User: An aspartate sits in a loop of this target, a cation transporter from Mitsuokella multacida, possibly just one domain of it. How does my nanobody meet it?
Target sequence: MRALFASGKVPELPAAAGAREEVLPSGAEVETIPVPEPHAERKPAPAAETLPQRSYRIEVDCANCANLMEQAANKVDGVKHAAINFMMQEMKVEFERDADQQSVMERVREACKKIEDDCEIYI
Starting nanobody: QVQLVESGGGLVQAGGSLRLSCTASGRVSDINLMAWFRQAPGKEREFLATVFLKKGNTYYMDSVKGRFTISRDKGKNTVYLQMDSLKPEDTAVYYCTARLRGGPFAFYWGQGTQVTVSS

Folding the sequences together gives this model.
Amino acid sequence: MRALFASGKVPELPAAAGAREEVLPSGAEVETIPVPEPHAERKPAPAAETLPQRSYRIEVDCANCANLMEQAANKVDGVKHAAINFMMQEMKVEFERDADQQSVMERVREACKKIEDDCEIYI
Amino acid sequence: QVQLVESGGGLVQAGGSLRLSCTASGRVSDINLMAWFRQAPGKEREFLATVFLKKGNTYYMDSVKGRFTISRDKGKNTVYLQMDSLKPEDTAVYYCTARLRGGPFAFYWGQGTQVTVSS
């Protein structure tokens, strides 16, 4: 039989192309369901076309802390909108036009670490 | 790498209970959290509950809060999902997942176990 899965809201996660592969045979494997979309490492011009936003994996084990981190991220210059999906451990960030995304996310991470110093955002 | 094995699924009547188990092996010391998801036929996979292994805190989707309880056996890297007051709409394949600390994509998934709730 076969188990089907997708992380978060995954329609048919294949095998995580992109970034997450729901590894069936070995059951658990390093993979990552999509969702988020592409990850930072594979950002060949991630916004090459028209996507002014990116998704980032995060680590935060406190829902209230995640809410505060989201609020802090939204105050960072260059961030048009940020949202944390605590259950999926993911932050989506929509950037202002022409923002230097790497630099903005470094500041987002700094702001989040002031709230919870053991949190992490993988840029 | 981590392997996850679920068990405990089966057929149960509405109003009944089931307890699912998931045991992790491999790099278990690196696991940050374990969680349960489910996927009903024709629907997207849905998060249910998570436990963070360092502090033991848990979180639930509203749709199952109060009926489902996630717990763990601290010494064995096993998590459980106690499902009470089951309804036919809980029929789905239930998946255990684990996320490792660090690294870009560290979610691992089990093979899933079928739960069928008859009316």
């Amino acid at each position: 039989m076969r188990a089907l899965f997708a992380s978060g809201k995954v329609p048919e996660l294949p095998a995580a192309a992109g970034a997450r592969e729901e590894v069936l045979p070995s059951g658990a494997e390093v993979e990552t369901i999509p969702v988020p979309e592409p990850h930072a490492e594979r950002k060949p011009a991630p916004a090459a076309e028209t996507l002014p936003q990116r998704s980032y994996r995060i680590e935060v084990d406190c829902a209230n802390c995640a809410n505060l981190m989201e609020q802090a991220a939204n105050k960072v210059d260059g961030v048009k909108h940020a949202a944390i999906n605590f259950m999926m451990q993911e932050m989506k960030v929509e950037f202002e036009r022409d923002a230097d995304q790497q630099s903005v996310m470094e500041r987002v991470r700094e702001a989040c670490k002031k709230i919870e110093d053991d949190c992490e955002i993988y840029i | 790498q981590v392997q996850l094995v679920e068990s405990g699924g089966g057929l149960v009547q509405a109003g009944g209970s089931l307890r699912l188990s998931c045991t992790a092996s491999g790099r278990v010391s690196d696991i940050n959290l374990m969680a349960w998801f489910r996927q009903a036929p024709g629907k997207e996979r849905e998060f249910l509950a998570t436990v963070f292994l360092k502090k033991g805190n848990t979180y639930y989707m509203d749709s199952v809060k109060g009926r489902f309880t996630i717990s763990r056996d601290k010494g064995k890297n096993t998590v459980y999902l106690q499902m009470d007051s089951l309804k036919p709409e809980d029929t789905a394949v239930y998946y255990c997942t684990a996320r490792l600390r660090g690294g870009p994509f560290a979610f691992y998934w089990g093979q899933g176990t079928q739960v069928t709730v008859s009316s």

Reply: That is target D61, met by the binder's CDR2 residues F52, K55 and N57. Binder F37 and F47, in the framework, rest against target M88 and M87 respectively, while CDR3 runs along the strand holding target R57 and E59. Numbering is sequential along each chain, not an antibody scheme. All structures and binding effects here are computed, not measured.

User: Binder N32, in CDR1, has no stable contact, and K54, in CDR2, grazes target D118. Do N32Y and K54R improve binding, or are they a liability?

Reply: They improve predicted binding, and this variant becomes the baseline. In a shifted pose, Y32 lies against target E59 and hydrogen-bonds to the V60 and D61 backbone, while R54 forms a salt bridge with D118. Both longer side chains plausibly help by reaching farther, but their effects can't be separated.

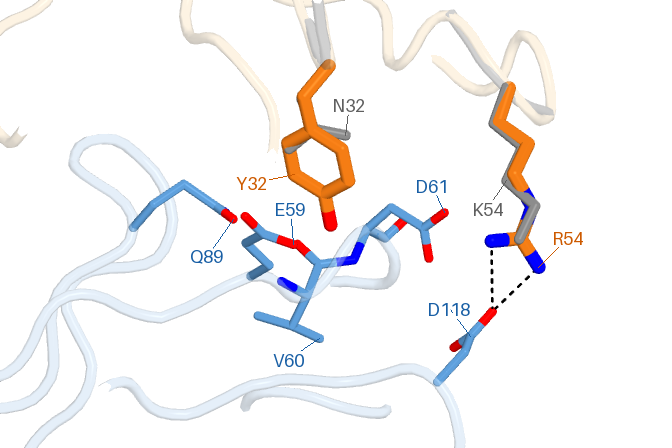
N32Y and K54R near target E59, V60, D61 and D118, with old side chains gray, new ones orange and target residues blue. Throughout, dashed lines are the polar contacts of just the one model drawn; the description keeps to bonds found in a majority of the models.

User: Y32 has those contacts, and binder N57 hydrogen-bonds to the target's D61 backbone. Would Y32R with N57S be a step backward?

Reply: Yes, predicted binding worsens sharply. The pose changes: R32 stays against E59, pairs with D61 and hydrogen-bonds to target Q89, and S57 keeps the backbone bond. The new salt bridge may not repay the loss of tyrosine's ring and backbone bonds, though N57S could share the blame.

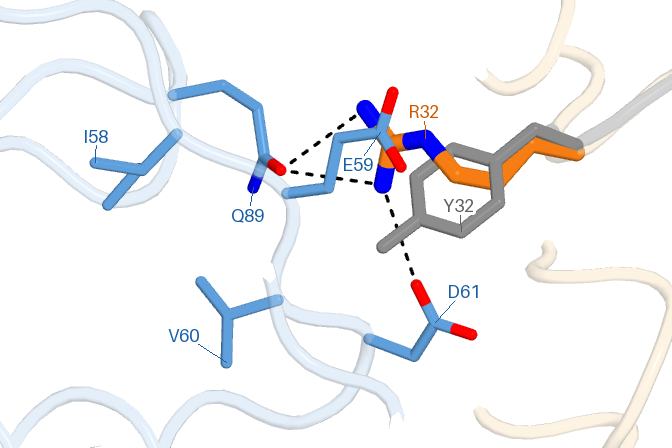
Y32R beside target E59, D61 and Q89.

User: Binder L33, in CDR1, leans on target Q89, and G103, in CDR3, brushes target R57. Give me a call on L33Y with G103Q: keep, cut, or indifferent?

Reply: Cut; predicted binding worsens. In a different pose, Y33 only skims target M87, and Q103 skims E59 and Y122. The added bulk may not fit the earlier arrangement.

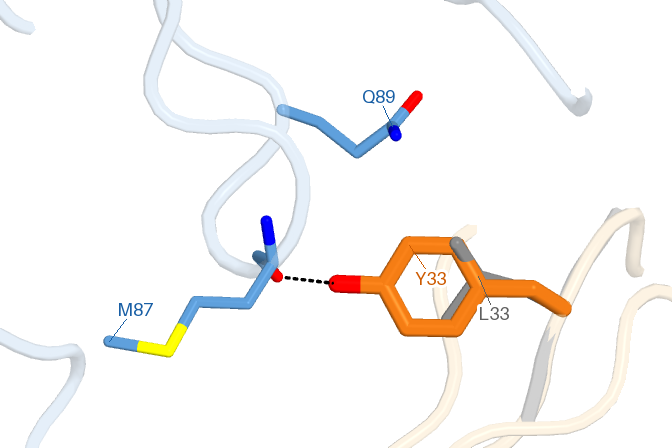
L33Y with target M87 and Q89.

User: Binder Y59, in CDR2, covers target A63 and F86 and hydrogen-bonds to the A63 backbone. Which direction does binding move with Y59R?

Reply: Steeply downward, by prediction. No reliable pose emerges, so there are no new contacts to read. A flexible, charged side chain probably suits this nonpolar patch poorly.

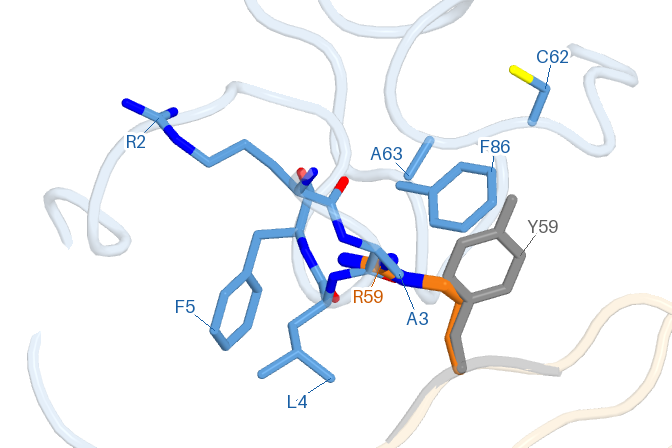
Y59R overlaid on the earlier pose, near target A63 and F86.

User: Binder G103 still just brushes target R57. Predict the direction in which G103S shifts affinity.

Reply: Neither direction; predicted affinity is about unchanged, so glycine stays. The S103 backbone hydrogen-bonds to target Y122. As the pose shifts, binder Y32 gains a bond to Q89 and Y59 reaches M87, but Y32 loses its V60 bond and K55 lets go of D61. The gains and losses may cancel.

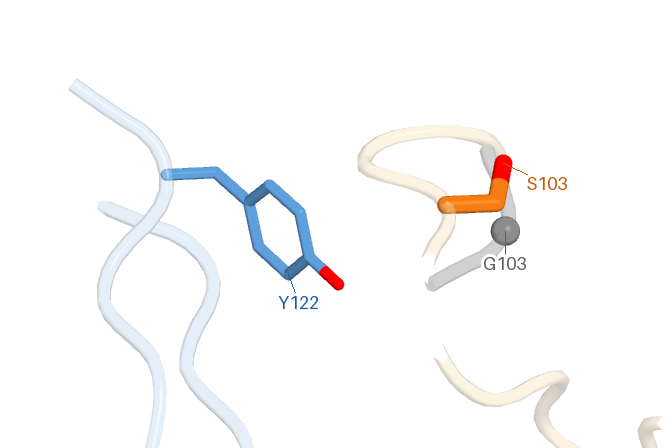
G103S beside target Y122.

User: Binder A106, in CDR3, has no lasting target contact. Does A106G improve binding, or is it a liability?

Reply: It improves predicted binding and joins the baseline. The pose is different, but G106 makes no lasting contact either, so its contacts don't explain the gain. Glycine may allow the loop a shape that alanine discourages.

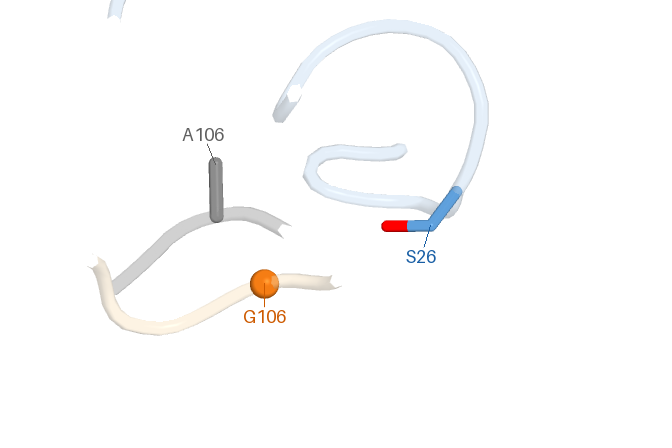
A106G with target S26.

User: Binder Y59 now covers target A63, F86 and M87, keeping its A63 backbone bond. Would Y59K be a step backward?

Reply: Yes, a large one in the prediction. Of those contacts, K59 keeps only M87. The shifted pose brings binder M61 against M87 and pairs binder R101 with target E59, but these apparently cannot replace the ring and its hydroxyl.

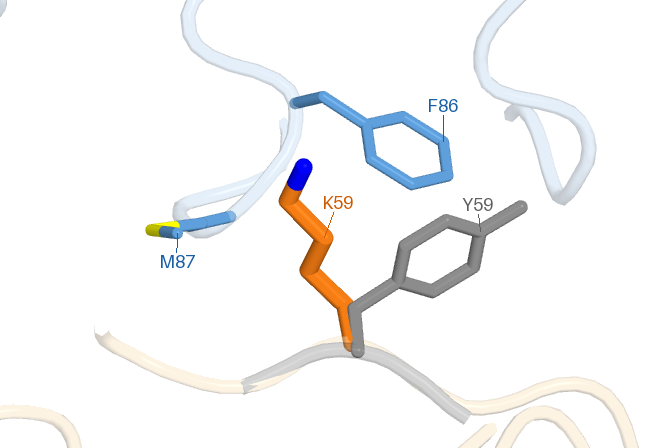
Y59K near target F86 and M87.

User: Binder Y108, in CDR3, grazes target A19. Keep, cut, or indifferent on Y108F?

Reply: Indifferent; predicted binding is about flat, and tyrosine stays. The pose shifts and F108 has no stable contact, suggesting the hydroxyl contributes little here.

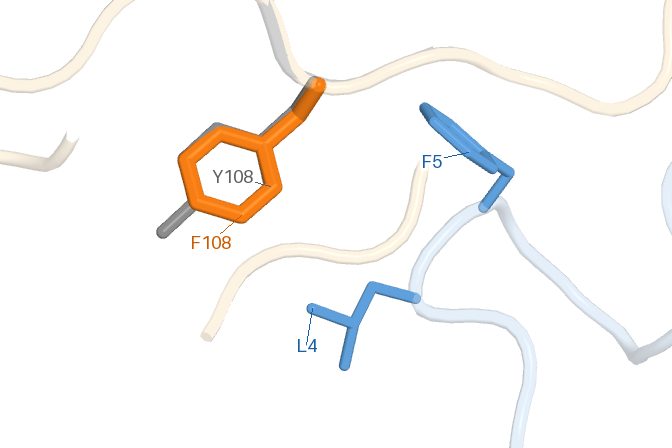
Y108F with target L4 and F5.

User: With A106G in place, the backbone of binder G103 hydrogen-bonds to target R57. Which direction does binding move with G103S now?

Reply: Upward, by prediction, and S103 enters the baseline. Its backbone bonds to target Y122, while binder P104 settles against Y122 and Y108 against target E21. Binder K55 loses its D61 salt bridge, and F105 leaves target S55 and E90. The same mutation is neutral without A106G, so its value probably depends on the loop's shape.

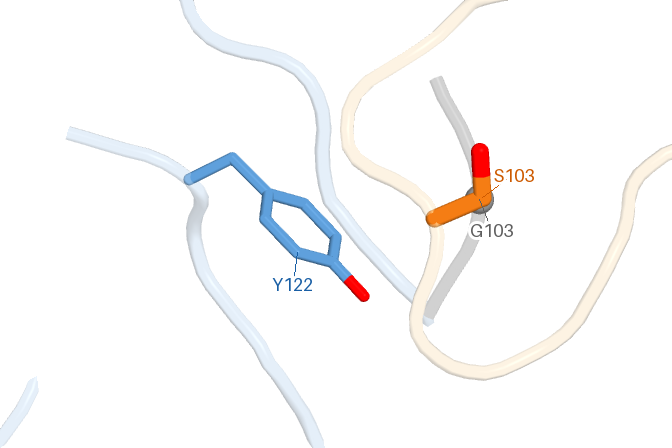
G103S next to target Y122, in the A106G background.

User: Binder Y59 retains its A63 backbone bond and its contacts with target A63, F86 and M87. Predict how Y59R shifts affinity on this baseline.

Reply: Downward; predicted affinity drops far. The pose shifts, and R59 touches only F86. Like lysine, arginine seems unable to cover the patch as a flat ring does.

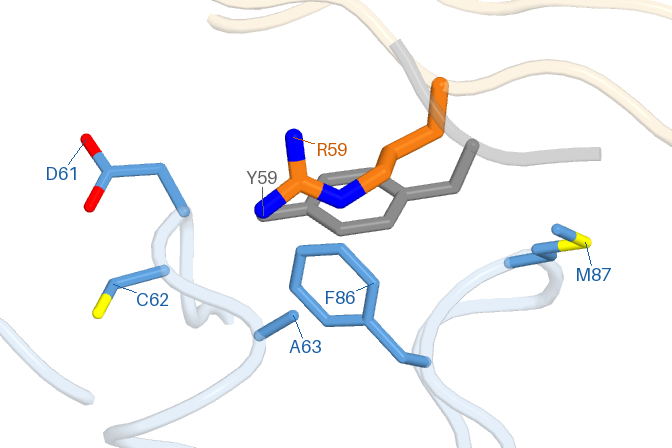
Y59R near target A63, F86 and M87.

User: Binder R54 pairs with target D61 and D118. In CDR3, the G102 backbone bonds to target E59 and Y122, F107 rests on M88, and Y108 on E21. Do R54N, G102Y, F107E and Y108L together improve binding, or are they a liability?

Reply: They're a major predicted liability. N54 merely grazes D61, E107 hardly reaches M88, and L108 has no stable contact, although Y102 preserves the backbone bonds. In the shifted pose, binder K55 regains its D61 salt bridge and R99 meets Q89. Removing a positive charge near the aspartates and putting a negative one beside methionine are both plausible costs, but neither is isolated.

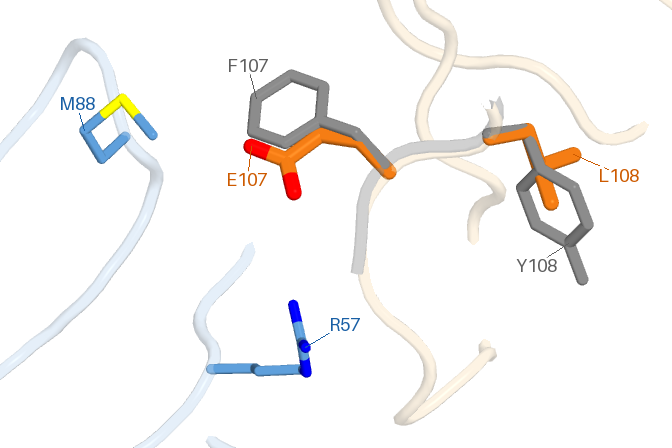
F107E and Y108L with target R57 and M88.

User: In CDR3, R99 hydrogen-bonds to the target's I58 backbone, while P104 lies against Y122 and bonds through its backbone to target R57. Would R99Y with P104S be a step backward?

Reply: Yes, predicted binding falls steeply, with no dependable pose. Tyrosine might crowd the strand, or losing proline might loosen the loop; this pair can't tell us which.

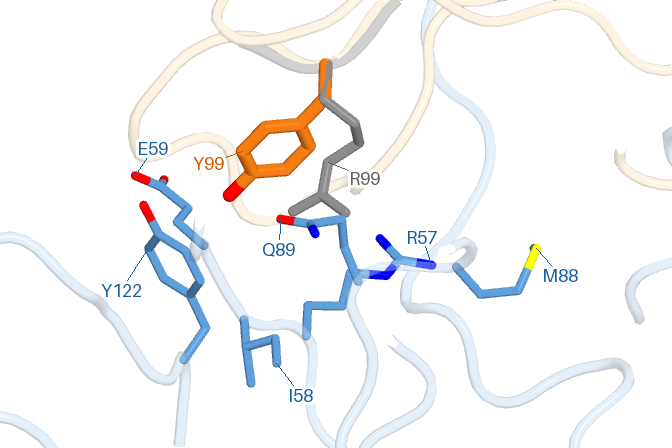
R99Y overlaid on the earlier pose, near target R57, I58 and Q89.

User: Binder L33 leans on target Q89, and Y108 on E21. What's your call on L33P with Y108L?

Reply: Cut; predicted binding is much worse, and the model settles on no trustworthy pose. Proline restricts the backbone and removes its hydrogen-bond donor, which could distort CDR1. However, Y108L appears in an earlier poor variant too and may contribute.

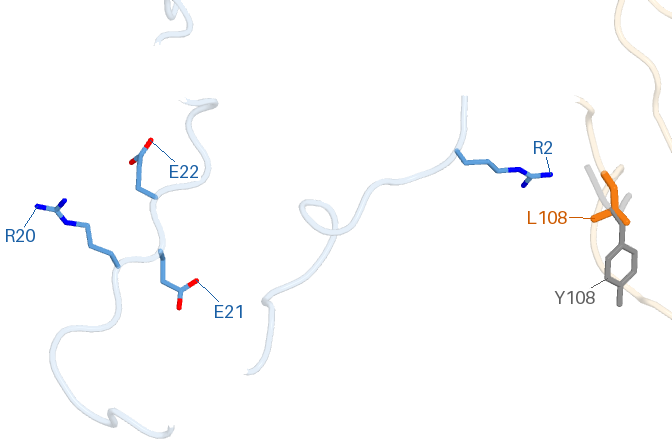
Y108L near target R20, E21 and E22.

User: Binder L33 touches target Q89, K55 has no stable contact, N57 bonds to the D61 backbone, and R99 to the I58 backbone. Which direction does binding move with L33N, K55R, N57R and R99L?

Reply: Upward in the prediction, and all four join the baseline. Binder R55 lies against D61 and forms salt bridges with it and D118. Binder R57 keeps the backbone bond and also pairs with D61. L99 rests against target R57 and Q89, while N33 only grazes Q89.

The pose shifts: binder Y32 leaves Q89 and bonds to the V60 and D61 backbone again, the L100 backbone bonds to target R57, and binder R54 gives up D61. Charge matching is a plausible explanation, with arginines at the acidic loops and a neutral leucine beside the target's arginine, but no single mutation can take the credit.

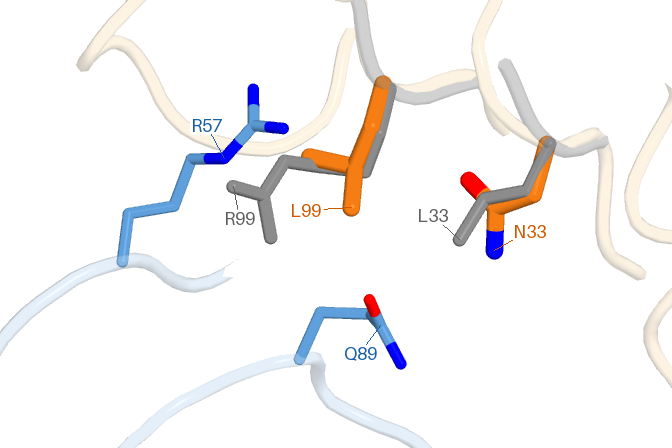
R99L and L33N beside target R57 and Q89.

User: Binder F52 sits against target D61, F86 and Q89. Predict the direction in which F52L shifts affinity.

Reply: Downward; predicted affinity drops sharply. The pose shifts, and L52 only skims those residues and V60. Leucine is hydrophobic too, so the ring's size and flatness are probably what count.

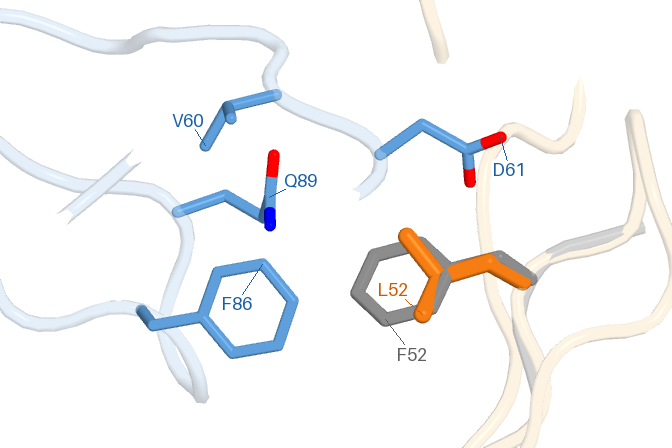
F52L among target V60, D61, F86 and Q89.

User: F52 has those contacts, Y32 holds target E59 and the V60 and D61 backbone, and binder L100 and S103 bond through their backbones to target R57. Do Y32V, F52L, L100S and S103V improve binding, or are they a liability?

Reply: They're a severe liability by prediction, leaving no credible pose. F52L alone is already costly and could account for that, so we learn little about the others.

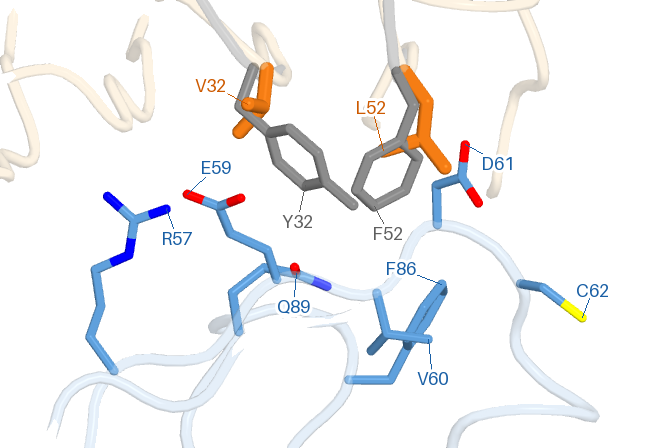
F52L and Y32V overlaid on the earlier pose, near target E59, D61, F86 and Q89.

User: Y32 holds the same contacts, N33 grazes target Q89, binder R57 has its salt bridge and backbone bond to D61, and the G102 backbone bonds to E59 and Y122. Would Y32N, N33L, R57N and G102R be a step backward?

Reply: Yes, predicted binding worsens. N32 has no stable contact, N57 keeps only the backbone bond, and R102 bonds to E59 but not Y122. L33 regains Q89 and the S103 backbone picks up E59, but the shifted pose separates binder R54 and R55 from D118. A looser hold on the acidic loops may explain the decline.

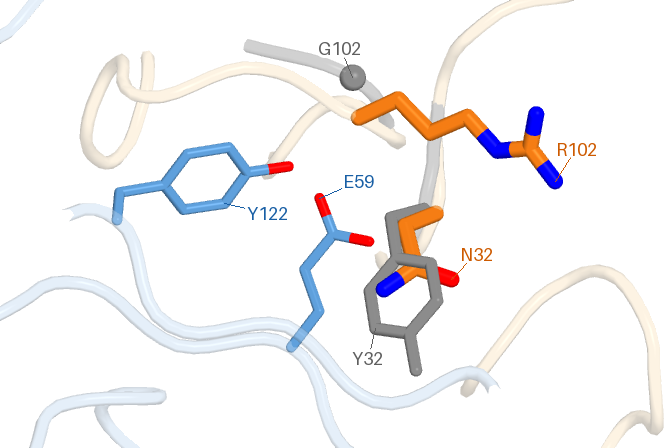
G102R and Y32N with target E59 and Y122.

User: Binder Y32 lies against target E59 and bonds to the V60 and D61 backbone. Keep, cut, or indifferent on Y32H?

Reply: Indifferent; predicted binding is about level, so tyrosine stays. H32 touches E59 and Q89 and hydrogen-bonds to Q89, while the shifted pose brings binder R101 against E59. Another polar ring can apparently serve through different partners.

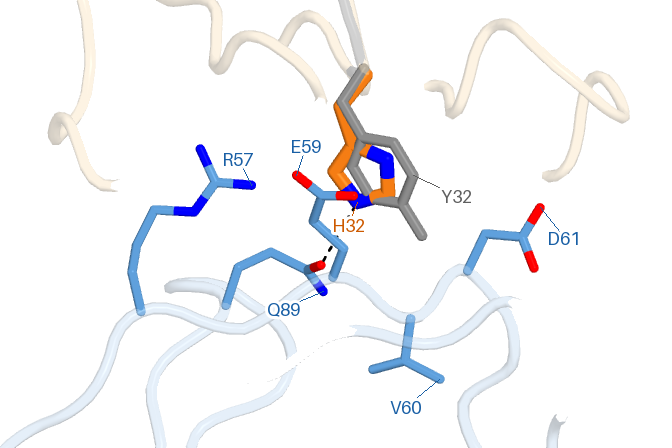
Y32H near target E59, V60, D61 and Q89.

User: Which design comes out best overall?

Reply: The baseline carrying N32Y, L33N, K54R, K55R, N57R, R99L, G103S and A106G. Its predicted binding is far better than the starting nanobody's, and its interface is modelled with confidence.
Final sequence: QVQLVESGGGLVQAGGSLRLSCTASGRVSDIYNMAWFRQAPGKEREFLATVFLRRGRTYYMDSVKGRFTISRDKGKNTVYLQMDSLKPEDTAVYYCTALLRGSPFGFYWGQGTQVTVSS

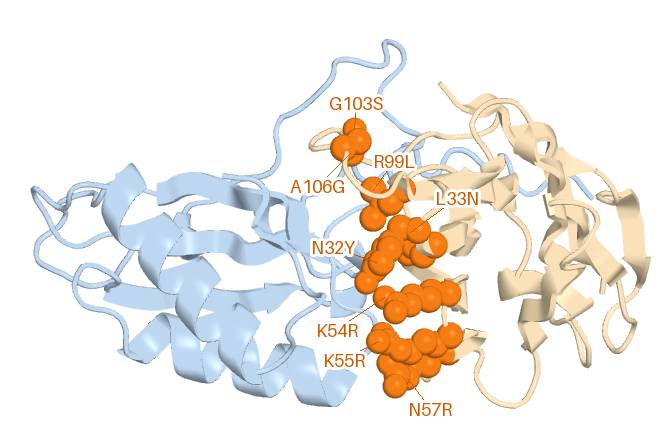
The final complex, with the target pale blue, the binder pale orange and side chains that differ from the start as orange spheres.

User: What does this target want from a binder?

Reply: The predictions most clearly favor aromatic rings at binder positions 52 and 59: phenylalanine against target D61, F86 and Q89, and tyrosine over A63, F86 and M87. Binder F37 and F107 cover M88, and F47 covers M87, though none is varied alone. Position 32 suits a polar ring, tyrosine or histidine, beside target E59.

They also favor arginines at binder 54, 55 and 57, facing target D61 and D118, and leucine at 99 beside target R57, although these are supported only in combination. CDR3 binds the target's R57, E59 and Y122 largely through its backbone, with binder G102 and P104 retained and S103 favored once G106 is present.

The predictions argue against leucine at 52 and lysine or arginine at 59. More tentatively, because they come with other mutations, avoid arginine at 32, proline or tyrosine at 33, and glutamate at 107.